# Designing a minibinder against ribokinase

The target was ribokinase: MPAKVVVVGSLNMDLVTRASRLPRAGETLIGQTFSTVPGGKGANQAVASARLGADVSMIGCVGTDAYGTQLREALRVEGIDCQAVSTVDGSSGVALIVVDDSSQNAIVIVAGSNGELTPASLQAFDSVLQAADVIVCQLEVPMNTVGYALKRGRELGKTVILNPAPASAPLPAEWYASIDYLIPNESEAGALSGVTVDSIDSAKAAATQLIQAGAGKVIITLGSQGALFTDGQGFEHLLAPKVRAVDTTAAGDTFVGGFAAALANGKSEAEAIRFGQVAAALSVTRAGAQPSIPTLHDVQGFVPS

The starting binder was: SMEVFEGGGEVIIDLDGDDEGLEELRDFLEELVEKGKISPSLADAVLDALQQFKDNTDDKTRIRVIIRFS

This is the structural model for those sequences.
């Protein structure tokens, strides 16, 4: 039977528009003017795990609006079990990408229905958590809900992964003991540890602080320089395949989803990191977020240049 | 209330979608424009986008604005 990955996280509709030139009359005009694409770190990591060979269930919230229907369907067509994707009154989450004529941009994230995912929601879907081999969380749903998911996963004896993204401040201290794999990028590792990460040595220092805080194991993603892994007894620097990057948007989510899928399928930690790195490298050679995420077949066919 | 975090060539702004939060954001964006850190058109677009979502969302909805500098 395929390994079970359960993702607790966000579903957003991503909107791209020009600065100060937004269509008036609400979301319908925005959708007509620019492309809308399913997104959210939770949904992206669920899609990555599903495409990369896991049996995936999603726990999250969508609104009663048209985006809610589209977000649920986008997961369903990937074969993701959506029984635990609730519909709540109101608008679904959105991420509005605002670009002006300069090289500046802004992203406006409106939590919407993602803010309605509660510990009670997770309690209602406890049977989904119980069925997991691996549970994956991010930081795009309420912090008390994330904390509950981490703790409940630990209580159930599941492998618990936290991708602390996006992060700009330390985590609650009590979370660390529930986290088997803490997977920040360089900026997030700095925010969590208080150690600015700008080299392999500073990455080791940040990872050491996170282990000392109580995390089981730490994987700091380093972009084109790969990843730094520690279990508290030493470090391993695992290099990424070299590729020509086109769009790095989904690289982090692809890594996390691929790592989760590989772990759930019984691969070693080193094998799972390498698998996630190949998947992320493939995603950056392609445009878009979810459209860039490779399949298991794509990864198995990858030949390093 | 509004929290601001800076680093890595970007600013992250977390706020509640109520009138006080949006006013604090307006003041902060005007400061960035005055300092030449962002264009007036980018600031206007962010505020216009938030007003449209506020008209259709609960005042308690959390909002995150991420601004990337060149």
């Amino acid at each position: 039977m395929p390994a079970k990955v359960v993702v607790v996280g966000s579903l957003n509709m991503d909107l791209v528009t020009r600065a100060s030139r937004l269509p008036r009359a609400g979301e319908t005009l925005i959708g007509q003017t620019f492309s809308t694409v399913p997104g959210g770190k939770g949904a992206n990591q669920a899609v990555a795990s599903a495409r990369l060979g896991a049996d995936v269930s999603m726990i999250g919230c969508v609104g009663t609006d048209a985006y809610g229907t589209q977000l649920r369907e986008a997961l369903r067509v990937e074969g993701i079990d959506c029984q635990a994707v609730s519909t709540v009154d109101g608008s679904s989450g959105v991420a509005l990408i605002v670009v002006d004529d300069s090289s500046q941009n802004a992203i406006v994230i409106v939590a919407g229905s993602n803010g309605e995912l509660t510990p009670a929601s997770l309690q209602a879907f406890d049977s989904v958590l119980q069925a997991a081999d691996v549970i994956v969380c991010q930081l795009e749903v309420p912090m008390n809900t994330v904390g509950y998911a981490l703790k409940r996963g630990r209580e159930l004896g599941k492998t618990v992964i936290l991708n602390p993204a996006p992060a700009s401040a330390p985590l609650p201290a009590e979370w660390y003991a529930s986290i088997d794999y803490l997977i920040p990028n360089e900026s997030e590792a700095g925010a969590l540890s208080g150690v600015t990460v700008d080299s392999i040595d500073s990455a080791k220092a940040a990872a050491t602080q996170l282990i000392q805080a109580g995390a089981g194991k730490v994987i700091i993603t380093l972009g084109s320089q790969g990843a730094l892994f520690t279990d508290g007894q030493g470090f391993e620097h695992l290099l990424a395949p070299k590729v020509r990057a086109v769009d790095t948007t989904a690289a982090g989510d692809t890594f996390v989803g691929g790592f989760a899928a590989a772990l759930a399928n019984g691969k070693s930690e080193a094998e799972a990191i390498r698998f996630g790195q190949v998947a992320a490298a493939l995603s950056v050679t392609r445009a878009g977020a979810q459209p860039s995420i490779p399949t298991l077949h794509d990864v198995q066919g990858f030949v390093p240049s | 209330s509004m929290e601001v975090f800076e680093g890595g060539g970007e600013v992250i702004i977390d706020l509640d979608g109520d009138d006080e939060g949006l006013e604090e954001l307006r003041d902060f964006l005007e400061e960035l424009v005055e300092k030449g850190k962002i264009s007036p058109s980018l600031a206007d677009a962010v505020l216009d986008a938030l007003q449209q979502f506020k008209d259709n969302t609960d005042d308690k909805t959390r909002i995150r604005v991420i601004i990337r500098f060149s």

All structures and outcomes described here are computational predictions, and none has been checked in the laboratory.

## The binder's first strand and second helix

Round 1 introduced Val4Ser into the starting design, the first template, and the calculation strongly disfavored it. Val4 lay in the binder's first strand and had no lasting contact with the target, yet with serine there the complex could no longer be modelled with confidence. Valine suits a β-strand and buries well, whereas serine is small and polar, so the change may have undermined the binder's own fold.

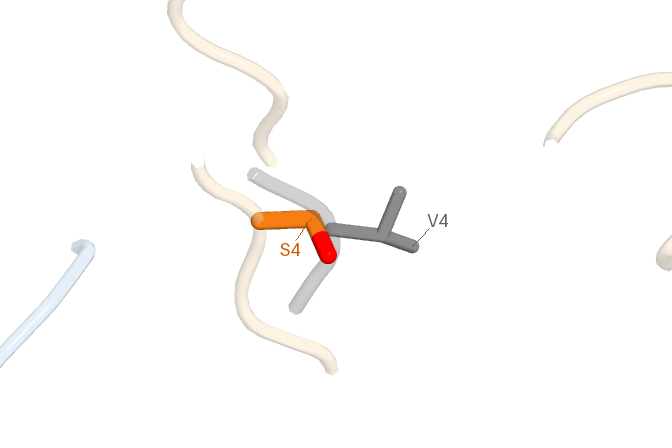
Val4Ser, with the old side chain in gray and the new one in orange; target residues, blue in these close-ups, are too distant to appear. In every panel, a dashed line is a polar contact in that particular model; the text goes by what most predictions agree on, which may be fewer bonds.

In round 2, Ser41Thr + Gln52Trp scored below the template. Both positions were in the binder's second helix. Ser41 had grazed the target's Ala19 and Asp100, while threonine kept no steady contact. Gln52 had brushed the target's Ile30, and the much larger tryptophan only brushed Pro23. Binder Leu42 and Val46 also lost their packing against the target's Val98 and Val108. The pair seemed to disturb the seating of the helix without burying much new surface, although neither change could be blamed individually.

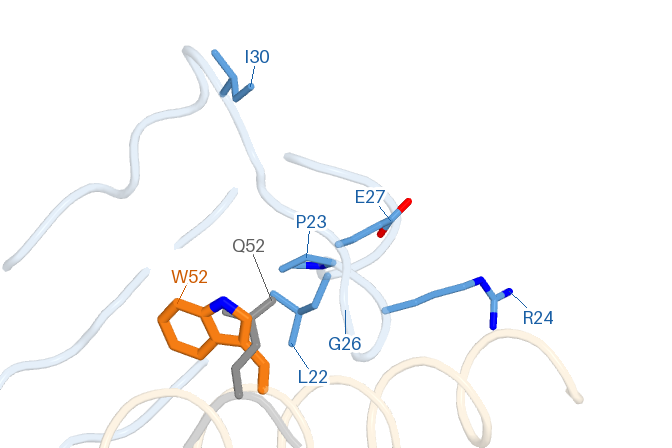
Gln52Trp, shown with target residues Leu22, Pro23, Arg24, Glu27 and Ile30.

Round 3 combined Phe5His + Arg64Thr and was predicted to strengthen binding. In the first strand, Phe5 had packed against the target's Ser168. Histidine kept that contact, reached Ala191 and formed a hydrogen bond to the backbone of Ser187, as a ring with polar nitrogens can and a phenyl ring cannot.

Position 64 lay in the binder's third strand, which paired with a target strand. Threonine preserved the backbone pairing and packing with the target's Ile109 but gave up arginine's packing and hydrogen bond at Pro166, which binder Ile12 now packed against. The histidine's new bond and threonine's preference for strands were both plausible reasons for the gain. The two changes entered the template together.

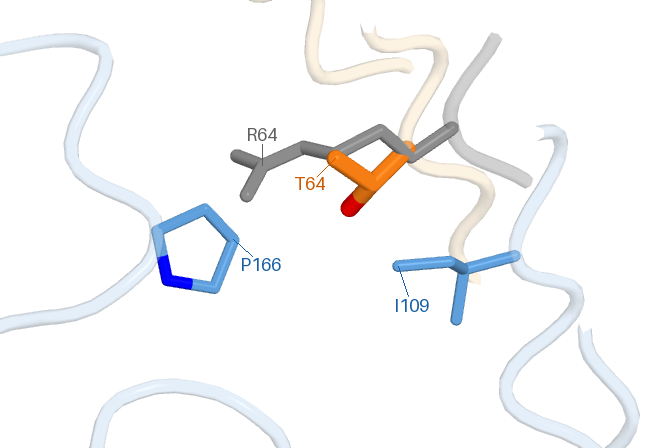
Arg64Thr, shown with target residues Ile109 and Pro166.

Gln52Asp, in round 4, was expected to reduce affinity. Glutamine and aspartate both made only glancing contact with the target's Arg24, so the added negative charge produced no salt bridge. Nearby, binder Thr61 exchanged packing on the target's Ala111 for a hydrogen bond to the Gly112 backbone. These shifts did not clearly explain the result, but aspartate forms helices less readily than glutamine, and the cost may have arisen within the binder.

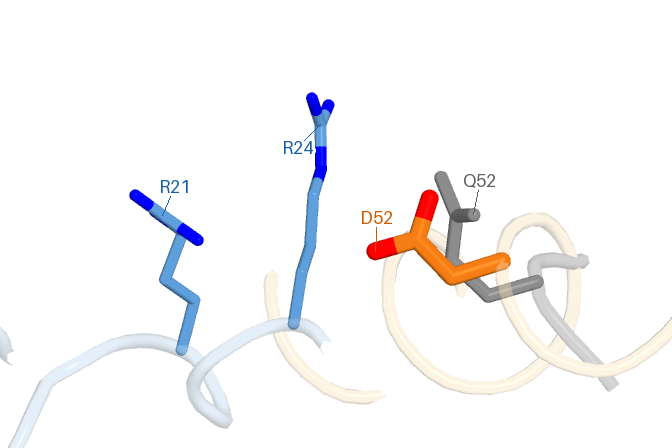
Gln52Asp, shown with target residues Arg21 and Arg24.

## The paired strand and the helix beside it

With Glu3Gly + Arg62Leu, round 5 scored far below the template. Glu3 had lightly touched the target's Ser168 and Ala169, and glycine retained no steady contact. At position 62, in the third strand, leucine kept the backbone pairing with the target's Ala111. Packing was lost between binder Ile12 and target Pro166, and between binder Thr61 and target Ala111, although binder Arg68 gained some on Asn105. Flexible glycine could have loosened the first strand, or the arginine side chain could have mattered; the round did not separate these possibilities.

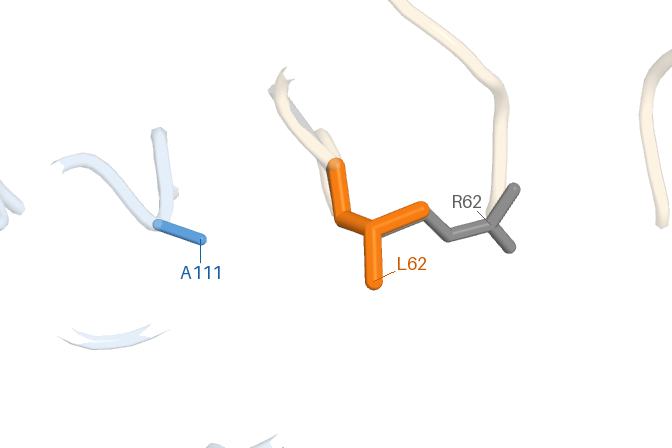
Arg62Leu, shown with target residue Ala111.

The calculation heavily disfavored Leu42Tyr + Ile67Ala in round 6. Leu42, near the start of the second helix, had nestled against the target's Val98, Gln104 and Asn105. Ile67, in the third strand, had only skimmed Asn105 and Ala106. After the changes, no reliable bound arrangement emerged. Tyrosine might have crowded the interface, and alanine might have left a cavity inside the binder.

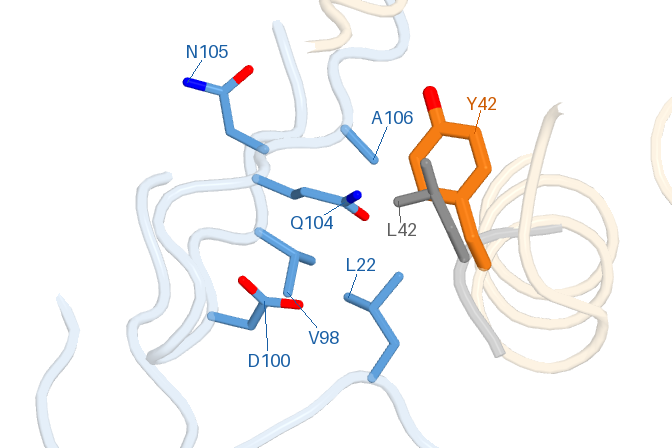
Leu42Tyr, shown with target residues Leu22, Val98, Asp100, Gln104, Asn105 and Ala106.

Round 7, Ser41Tyr + Asp48Tyr, was predicted to weaken binding. In this template Ser41 formed a hydrogen bond to the target's Asp100, which tyrosine exchanged for packing on Arg21 and Leu22. Asp48 had made no steady contact, whereas Tyr48 lay against the target's Pro23 and bonded to the backbone of Glu27. Added contacts therefore did not guarantee a better design. The lost serine bond, or the burden of two bulky rings on the helix surface, may have outweighed them.

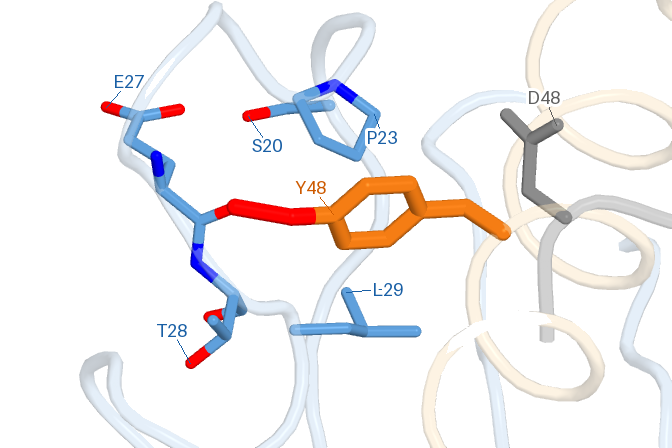
Asp48Tyr, shown with target residues Ser20, Pro23, Glu27, Thr28 and Leu29.

Round 8 tested Leu42Tyr alone, and it was expected to reduce affinity sharply. Where leucine had packed on the target's Val98, Gln104 and Asn105, tyrosine again left the binder without a dependable placement. This change was thus sufficient to cause the kind of loss seen in round 6, leaving the effect of Ile67Ala unknown. The site probably had room for a compact aliphatic side chain but not for a long, rigid ring with a hydroxyl.

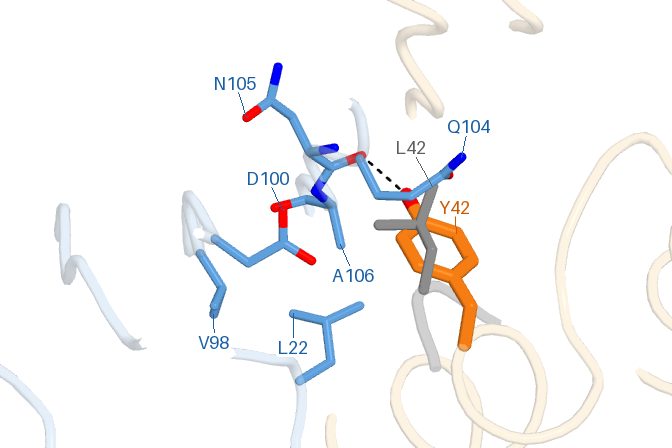
Leu42Tyr as a single change, shown with target residues Leu22, Val98, Asp100, Gln104, Asn105 and Ala106.

## Around the target's Gln104 and Val108

In round 9, Phe69Leu was favored by the calculation and became part of the template. The residue sat just beyond the binder's third strand, and both side chains made only marginal contact with the target's Gln104. The contacts did not account for the gain, though the smaller leucine may have fitted the binder's own structure better.

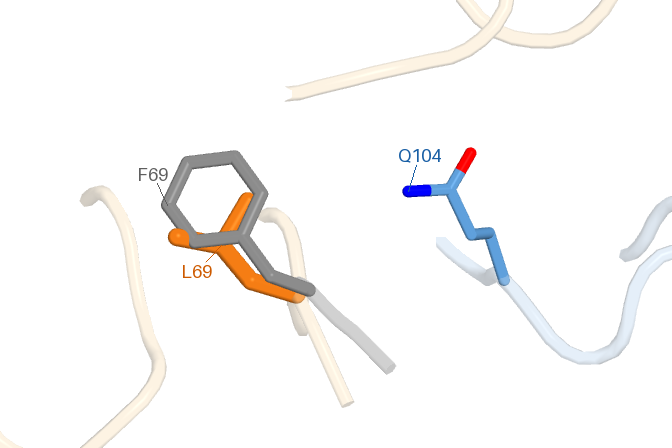
Phe69Leu, shown with target residue Gln104.

Ser39Arg left predicted affinity essentially unchanged in round 10, and the template kept serine. From the loop preceding the second helix, Ser39 had formed side-chain hydrogen bonds to the target's Asp100 and Gln104. Arginine gave these up and packed on Ser102, while the backbone bond to Gln104 persisted and binder Ile12 gained contact with the target's Ser168. Gains and losses apparently balanced, and the positive charge made no salt bridge with Asp100.

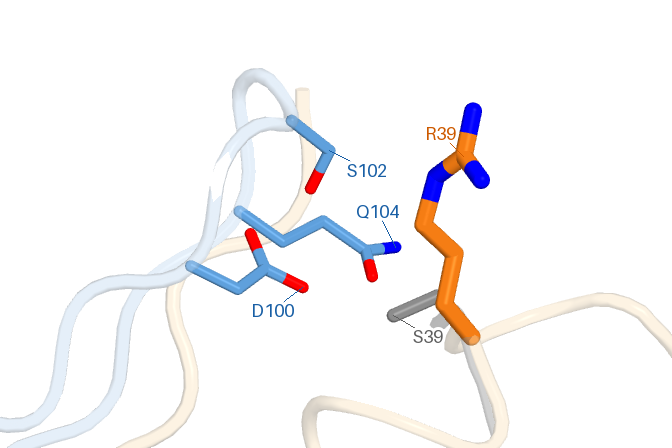
Ser39Arg, shown with target residues Asp100, Ser102 and Gln104.

Round 11 brought Leu50Met, which scored below the template. From the second helix, Leu50 had packed against the target's Val108, but methionine scarcely reached it. Both side chains are hydrophobic, so shape was the likely difference: branched leucine seemed to fill this spot better than a slender, flexible chain.

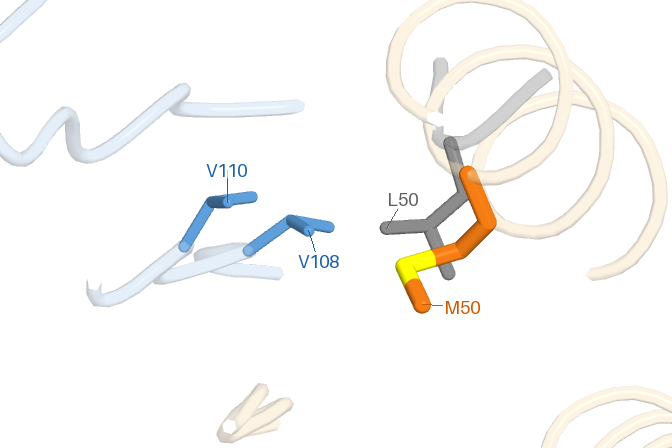
Leu50Met, shown with target residues Val108 and Val110.

## The target's Pro166 to Ala169 loop and the neighboring sheet

Glu3Thr, the change in round 12, was expected to enhance affinity and was carried forward. Glutamate had merely grazed the target's Ser168 and Ala169, whereas threonine formed a hydrogen bond to Ser168. Binder Ile12 also gained packing on that serine. Threonine probably helped by presenting a hydroxyl at short range while supporting the strand, neither of which the glycine of round 5 could have done.

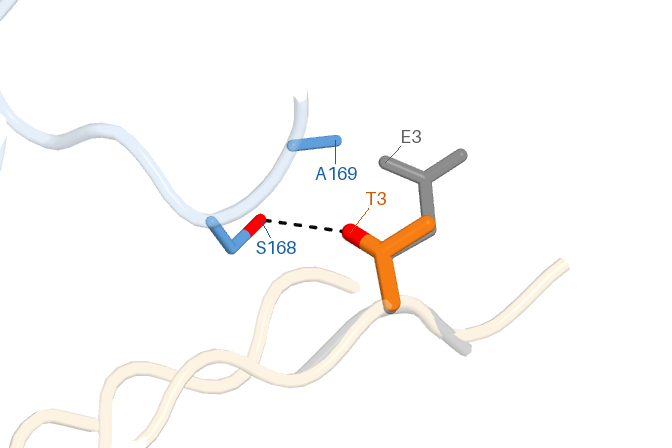
Glu3Thr, shown with target residues Ser168 and Ala169.

In round 13, Thr64Ile + Arg68Asn scored above the template and replaced it. Thr64 by then packed on the target's Ile109 and Pro166, and isoleucine kept this packing along with the backbone pairing to Ile109. Asn68 likewise retained arginine's backbone pairing with the target's Asn105. With the same partners before and after, the contacts did not settle the cause. Isoleucine, β-branched like threonine but entirely nonpolar, may have better matched its hydrophobic neighbors, though its contribution could not be separated from the asparagine's.

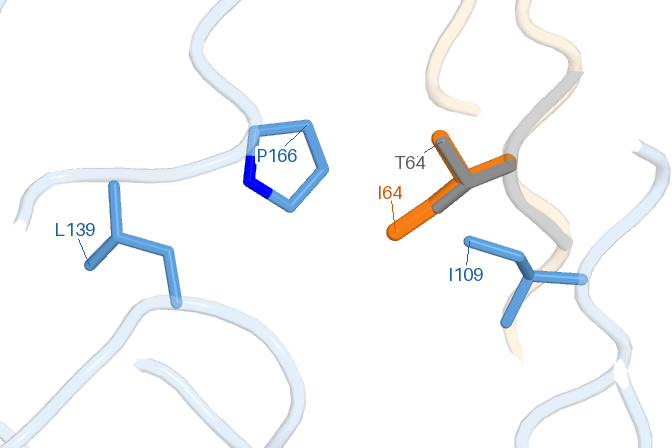
Thr64Ile, shown with target residues Ile109, Leu139 and Pro166.

Round 14 paired Ile12Val + Ser39Arg, and the design scored about level with the template, so neither change was kept. In the binder's second strand, the shorter valine packed on the target's Ala167 and Ser168 just as isoleucine had. Arg39 replaced serine's side-chain bonds to the target's Asp100 and Gln104 with one to Ser102, again keeping the backbone bond to Gln104. Since Ser39Arg alone had been neutral, valine was probably tolerated too.

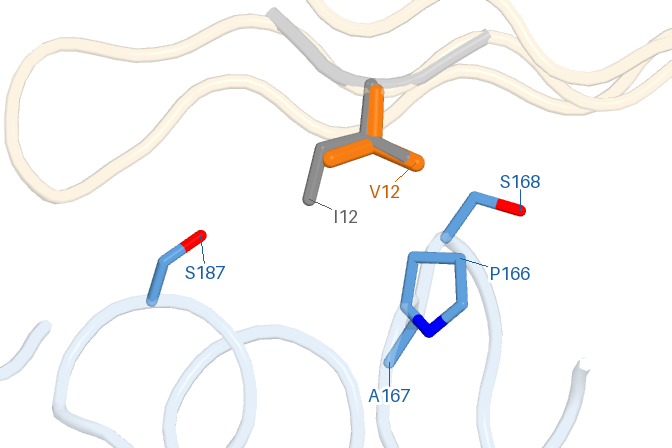
Ile12Val, shown with target residues Pro166, Ala167, Ser168 and Ser187.

## What the target asked of a binder

The best design came from round 13 and carried Glu3Thr + Phe5His + Arg64Ile + Arg68Asn + Phe69Leu. It scored far above the starting design, and its interface was modelled with confidence.

Its sequence was: SMTVHEGGGEVIIDLDGDDEGLEELRDFLEELVEKGKISPSLADAVLDALQQFKDNTDDKTRIIVIINLS

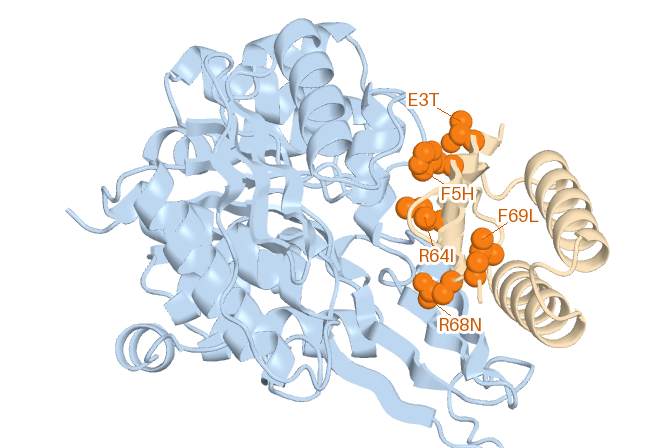
The final complex, with the target in pale blue, the binder in pale orange and the side chains that differ from the start as orange spheres.

The predictions favored a binder that extended the target's β-sheet, with binder positions 62, 64, 66 and 68 pairing through their backbones with the target's Ala111, Ile109, Ile107 and Asn105. Side chains could vary along this strand, and the best design placed a branched, nonpolar isoleucine at 64 against the target's Ile109 and Pro166. Alongside it, the second helix supplied hydrophobic packing: binder Leu42 near the target's Gln104 to Ala106, Val46 and Leu50 on Val108, and Phe53 on Leu22, Val94, Leu96 and Val110. Of these, Val46 and Phe53 were never varied.

At the edges, the calculation favored compact hydrogen-bonding side chains. Binder Thr3 bonded to the target's Ser168, His5 to the Ser187 backbone, and Ser39 and Ser41 to Asp100, although position 39 also accepted arginine. Isoleucine or valine at binder position 12 covered the target's Ala167 and Ser168, and leucine was preferred to phenylalanine at 69.

The predictions argued most strongly against tyrosine at binder position 42, serine at 4, and the combination of glycine at 3 with leucine at 62. They also disfavored methionine at 50, aspartate at 52, and both paired changes that added large aromatic rings at the helix's peripheral positions 41, 48 and 52.